The target was a member of the WXG100 family, small helical proteins associated with type VII secretion. Its binding site ran along two helical stretches, where a hydrophobic strip was bordered by polar and charged side chains.

The target sequence: MGNPDIQDLNSRAASLRSLADHIESLVDPPHTQSTQTMKTWAGPNADDVRGKLKSWRTKCSTVAKTLRVEAHKASQEAKDLQHPKK

The starting binder, a nanobody: QVQLQESGGGLVQAGGSLRLSCVASGRIDSNPAMVWFRQAPGKERKFVAAINRRRIAYAESVKGRFTISRDNAKNTVHLQMNSLKPEDTAVYYCHSMQFGTMEDYWGKGTQVTVSS

Backbone model:
Amino acid sequence: MGNPDIQDLNSRAASLRSLADHIESLVDPPHTQSTQTMKTWAGPNADDVRGKLKSWRTKCSTVAKTLRVEAHKASQEAKDLQHPKK
Amino acid sequence: QVQLQESGGGLVQAGGSLRLSCVASGRIDSNPAMVWFRQAPGKERKFVAAINRRRIAYAESVKGRFTISRDNAKNTVHLQMNSLKPEDTAVYYCHSMQFGTMEDYWGKGTQVTVSS
């Protein structure tokens, strides 16, 4: 039978994953496409931009991973409620 | 460039409520991700709740008890904390991810203490 706690847990897992996906979709804003162009421009400014992009990707990935860990917990609890141990 | 200031923490008895606020000032992106984290003494910082333009998400440990909301006109994010438990005791930090500038910012935190 439908269990409202199971529905709530799955909805929360979906919301967490959706937010994680959204954060990662924003990690490379349109100006980062010029990174390929910047490969031909050697210099301190190009290296600074590459370093900032790498650091930003790491920060965004860390937050997204945190959200997905929480999503996994919610999904696992929902599965446990569907198949309670005896 | 962006400063975050948390407020609303304090001492409350178990079962009580607190409302935290995080006010952002400075040059603020039109579409930040705003995240609440908390850190208990001697423990790792843990995710609590997040909000962006389209989505709200919560940690399982705060299910049904906490509500995050945003007032864009005041550049403020709130965390309404109901049915507080001693395990909610922590410093609560506001975190802003500014995607236009690829910068993130942290507030200094606000202490929440829940006594039994």

Numbering is sequential along each chain and follows no antibody scheme. Every structure and outcome here was computed, and none was measured.

At the start, the binder's CDR3 set Met97, Phe99 and Met102 around target Trp56. CDR2 reached target Ser18, Leu19 and His22, while framework Phe47 rested against target Leu16, Thr66, Leu67 and Glu70. Each round was built on the best design so far, the baseline.

## Round 1: Y58S, F99L, D104E

Predicted affinity after Y58S, F99L and D104E stood far below the baseline's. Binder Phe99 had nestled against target Ile23, Leu26 and Trp56, and binder Asp104 had formed a salt bridge with target Lys59. The variant could not be placed reliably, leaving the cause open.

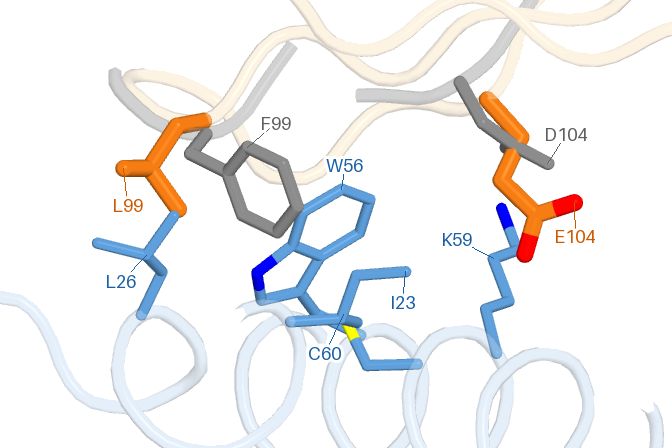
F99L and D104E on the earlier pose near target Ile23, Leu26, Trp56 and Lys59, with old side chains gray, new ones orange and target residues blue. Here and below, any dashes link polar atoms that lie close in one sampled model; the description keeps to bonds found in a majority of the models.

## Round 2: A59P, E103Q

Taking on A59P and E103Q improved predicted binding. Binder Pro59 leaned on target Glu70, which alanine had only grazed. That packing may have outweighed two losses: binder position 103's salt bridge to target Lys52, and binder Glu60's backbone hydrogen bond to target Glu70. Both mutations were carried forward.

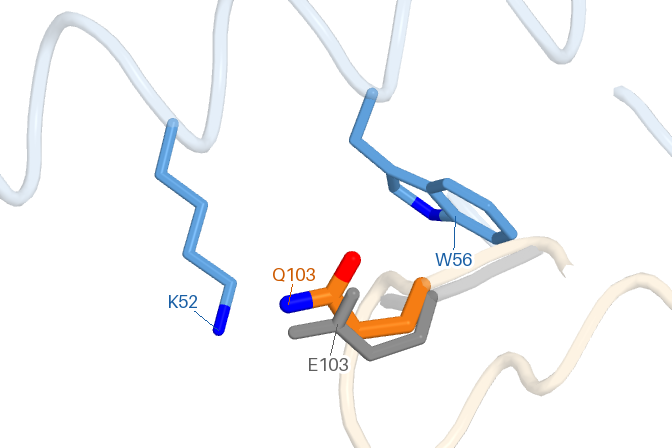
E103Q beside target Lys52 and Trp56.

## Round 3: Y58N, F99L

Y58N with F99L made modelled binding much weaker. Binder Phe99 had touched target Ile23, Leu26, Trp56 and Cys60, whereas leucine kept only Leu26. CDR2 also lost its hydrogen bonds to target His22. Leucine perhaps underfilled the patch, though Y58N may have contributed.

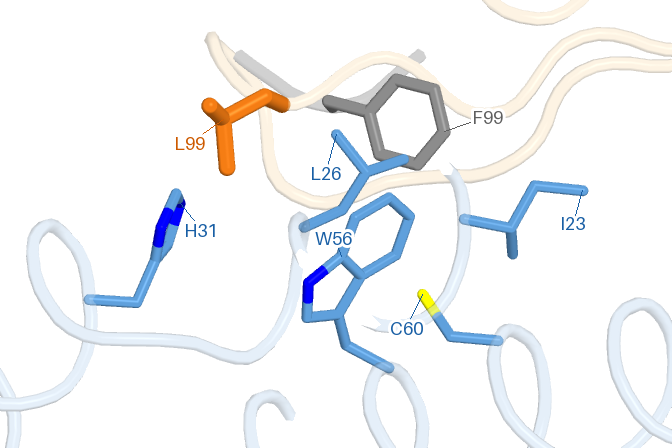
F99L among target Ile23, Leu26, Trp56 and Cys60.

## Round 4: R55Q

The R55Q variant behaved as a badly compromised binder in the prediction. Glutamine kept the hydrogen bond to target Ser18, but lost arginine's hydrogen bond to His22 and its packing against Leu19 and His22. Arginine's long chain and polar tip apparently served both purposes.

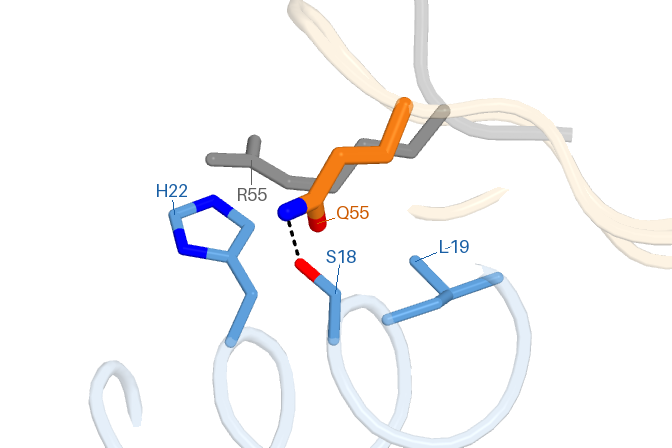
R55Q beside target Ser18, Leu19 and His22.

## Round 5: M97F, F99W, Q103M

For M97F, F99W and Q103M, the computed verdict was a large loss. Binder Met97 had fitted against target Trp56, Cys60 and Val63, sharing that surface with the binder's Phe99. Enlarging both may have crowded it, but no dependable pose emerged to check.

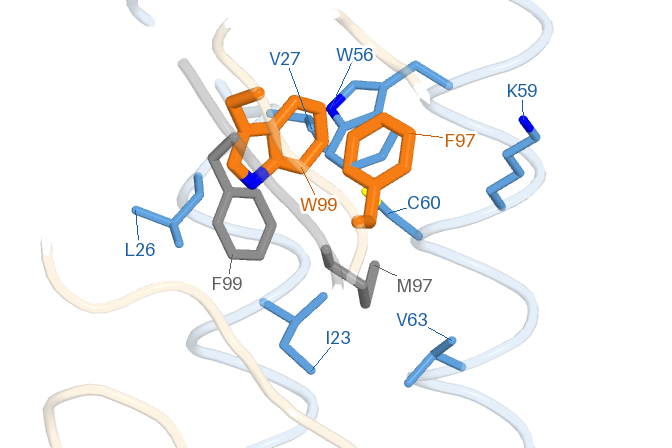
M97F and F99W on the earlier pose near target Ile23, Trp56, Cys60 and Val63.

## Round 6: M97D

After M97D, expected affinity fell far below the baseline's. The complex had no convincing arrangement. Methionine had covered a nonpolar patch, where aspartate would probably have to shed water with little to repay the cost.

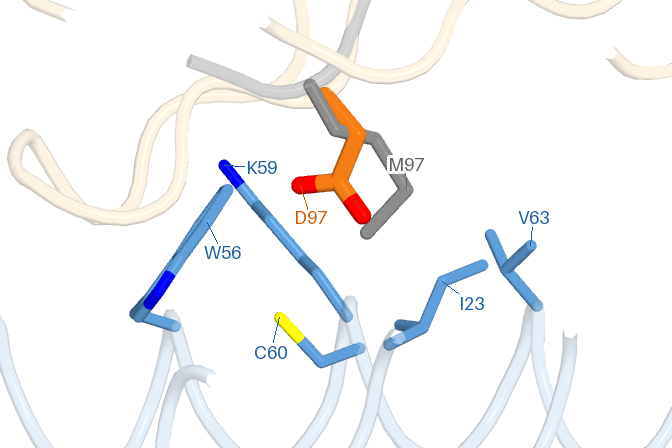
M97D on the earlier pose near target Trp56, Cys60 and Val63.

## Round 7: T101I

Adopting T101I left predicted binding about the same. Threonine had only brushed target Lys52, and isoleucine found no lasting partner, suggesting that this side chain contributed little. The baseline kept threonine.

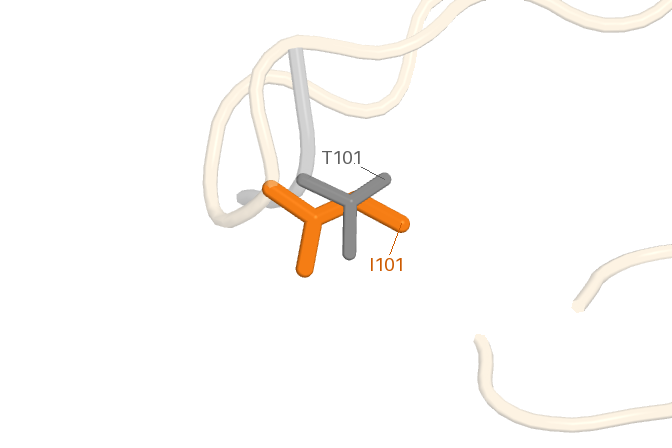
T101I, with no target residue close enough to draw.

## Round 8: I51W, Y58L, F99Y

I51W, Y58L and F99Y made computed binding far weaker. Binder Ile51 and Tyr58 had made only glancing contacts, while Phe99 lay on the hydrophobic strip. A hydroxyl there, or extra bulk in CDR2, could have been costly, but the pose was too uncertain to say.

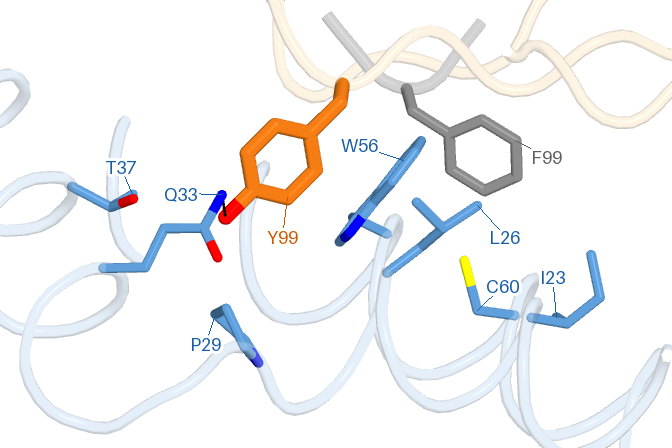
F99Y near target Ile23, Leu26, Trp56 and Cys60.

## Round 9: R55S, A57D, Y58F

The variant with R55S, A57D and Y58F was modelled as a much poorer binder. It had no trustworthy pose. Serine may have fallen short of target His22, and aspartate put a charge where binder Ala57 had met the nonpolar target Leu16.

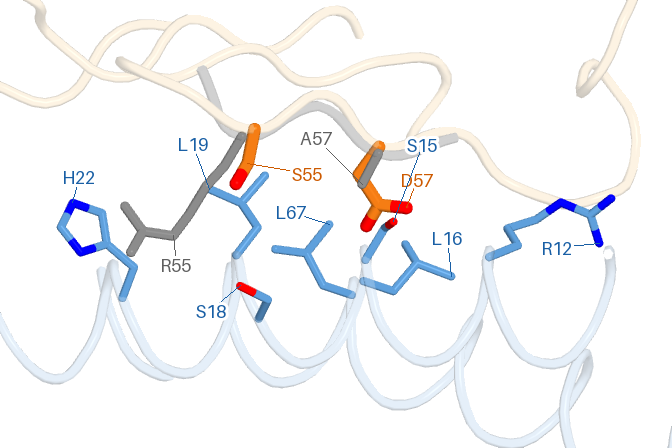
R55S and A57D on the earlier pose near target Leu16, Ser18, Leu19 and His22.

## Round 10: R55N

For R55N, the predicted verdict was a heavy loss. Asparagine held on to target Ser18 and Leu19 but, like glutamine, let go of His22. Two separate substitutions thus pointed to that histidine as an important partner.

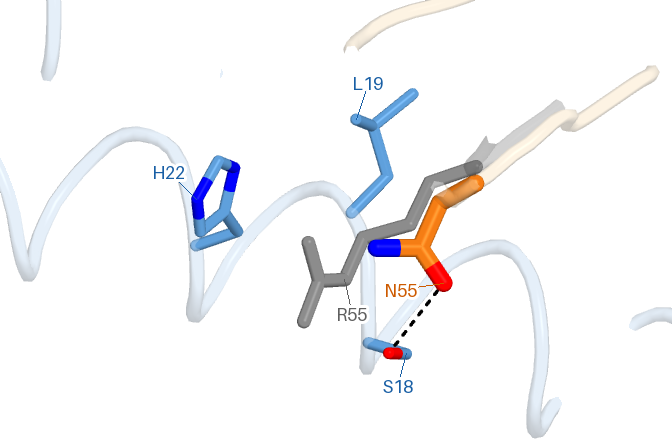
R55N beside target Ser18, Leu19 and His22.

## Round 11: M102V

Modelled affinity after M102V stood far below the baseline's. Binder Met102 had lain against target Trp56, and flexible, sulfur-bearing side chains suit aromatic rings. Short, branched valine plausibly could not do the same, although its placement was uncertain.

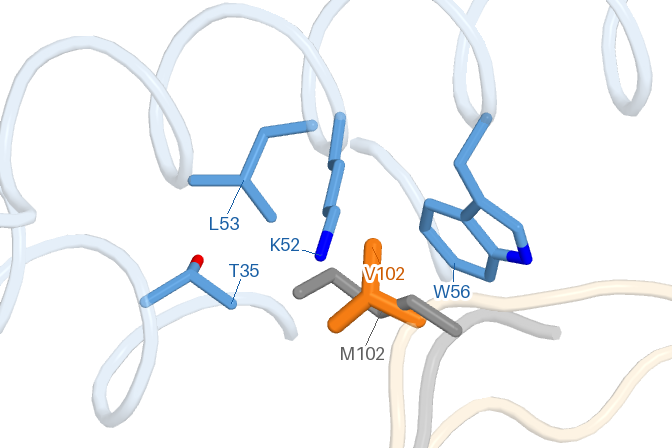
M102V near target Lys52, Leu53 and Trp56.

## Round 12: M102D

Introducing M102D brought a large loss of predicted binding. Again, no reliable pose emerged. Aspartate, both short and charged, was presumably a poor replacement for methionine against target Trp56.

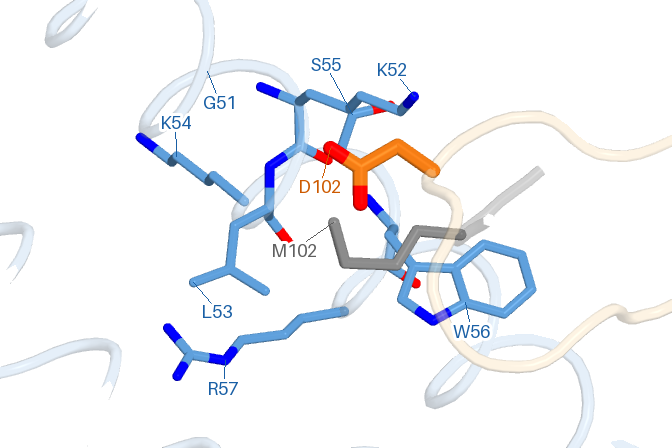
M102D on the earlier pose near target Lys52, Leu53 and Trp56.

## Round 13: M97L

M97L made predicted binding stronger and entered the baseline. Leucine met target Trp56, Cys60 and Val63 just as methionine had, so the contacts did not explain the gain. A similarly sized but less flexible side chain may have cost less to hold in place.

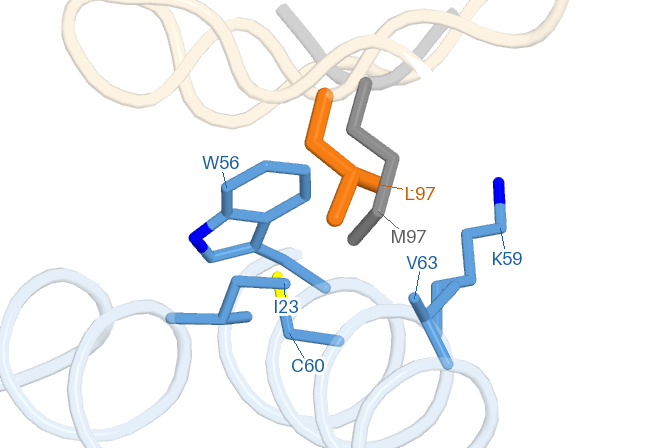
M97L among target Trp56, Cys60 and Val63.

## Round 14: N31S, M34D, N52L

The variant with N31S, M34D and N52L behaved as an improved binder in the prediction, and all three were kept. Binder position 52 traded a hydrogen bond to target His22 for packing against target Leu19, His22, Ile23 and Leu26. In CDR1, Ser31 and Asp34 made no consistent target contact. Wider hydrophobic coverage was the likeliest explanation, though N52L was never tested alone.

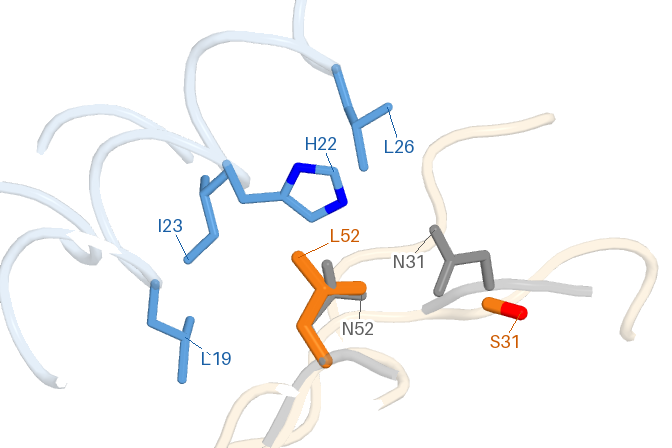
N52L and N31S with target Leu19, His22, Ile23 and Leu26.

## Round 15: L52M, F99W

For L52M with F99W, the computed verdict was a loss. Both binder positions gave up target Ile23, and position 52 also left target Leu19. New CDR3 contacts with target Lys52 apparently did not compensate for thinner coverage of the strip.

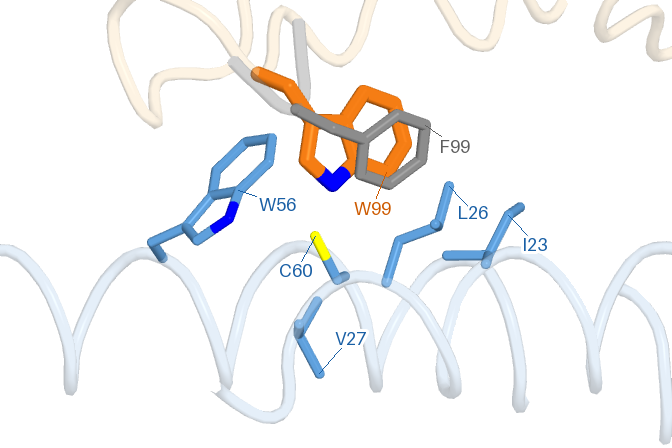
F99W near target Ile23, Leu26 and Trp56.

## Round 16: L52E, Y58D, Q98I

Expected affinity after L52E, Y58D and Q98I stood below the baseline's. Binder Glu52 hydrogen-bonded to target His22, and binder Asp58 gained a salt bridge to target Arg12, while position 98 stayed peripheral. Losing leucine's packing against target Leu19, Ile23 and Leu26 probably outweighed those polar gains.

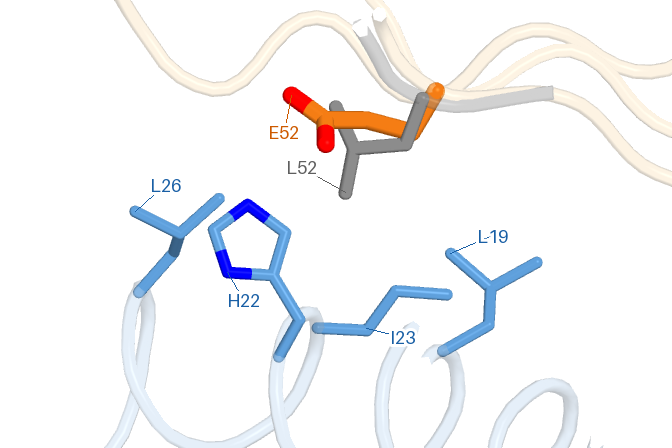
L52E beside target Leu19, His22, Ile23 and Leu26.

## Round 17: R55T, P59R, F99N

Taking on R55T, P59R and F99N reduced modelled binding. Binder Thr55 kept target His22 but lost the hydrogen bond to Ser18, and binder Arg59 paired with target Glu70. Binder Asn99 retained only target Trp56, while binder Leu97 lost target Ile23 and Cys60. Once more, a new salt bridge seemed not to repay lost packing.

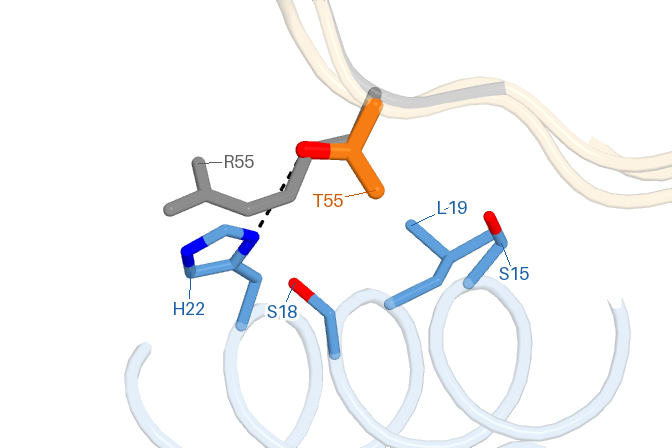
R55T beside target Ser18, Leu19 and His22.

## Round 18: A57W, L97W, Q98I

A57W, L97W and Q98I made predicted binding much weaker. Binder Ala57 had sat against target Leu16, and binder Leu97 against target Ile23, Trp56, Cys60 and Val63. Tryptophan may have been too large for either place, but without a credible pose that remained conjecture.

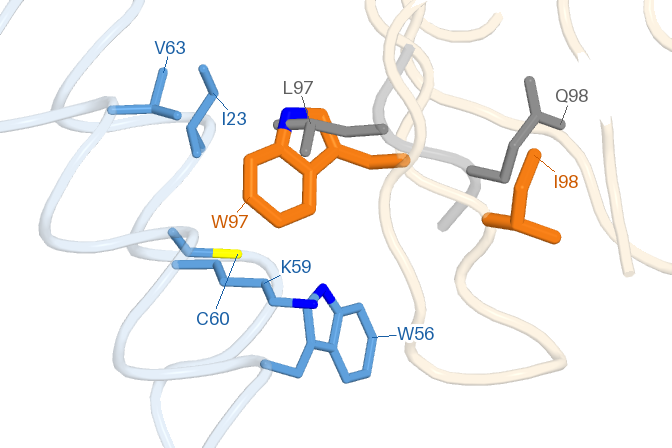
L97W and Q98I near target Ile23, Trp56, Cys60 and Val63.

## What this target wanted

The best design came from round 14. It carried N31S, M34D, N52L, A59P, M97L and E103Q, and was predicted to bind far better than the starting nanobody.

Its sequence: QVQLQESGGGLVQAGGSLRLSCVASGRIDSSPADVWFRQAPGKERKFVAAILRRRIAYPESVKGRFTISRDNAKNTVHLQMNSLKPEDTAVYYCHSLQFGTMQDYWGKGTQVTVSS

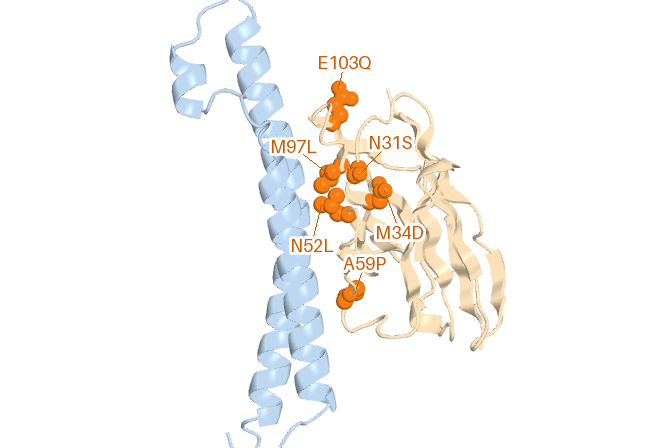
The final complex, with the target pale blue, the binder pale orange and the changed side chains as orange spheres.

The predictions favored well-fitted hydrophobic side chains along the target's strip, from Leu19, Ile23 and Leu26 across to Trp56, Cys60 and Val63. On the binder, that meant leucine at 52 and 97, phenylalanine at 99 and methionine at 102, although position 99 was only ever changed alongside others. Binder Phe47, Ala57 and Pro59 extended the packing toward target Leu16 and Glu70.

At the border, they favored arginine at binder position 55, hydrogen-bonding to both target Ser18 and His22. Binder Glu60, Lys63 and Asp104 formed salt bridges with target Arg12, Asp8 and Lys59, respectively, though none was tested in isolation.

They argued against aspartate at binder position 97, short side chains at 102 and amides at 55. Combinations that put large aromatic rings at 97, or gave up hydrophobic packing while adding a salt bridge, were also predicted to bind less well.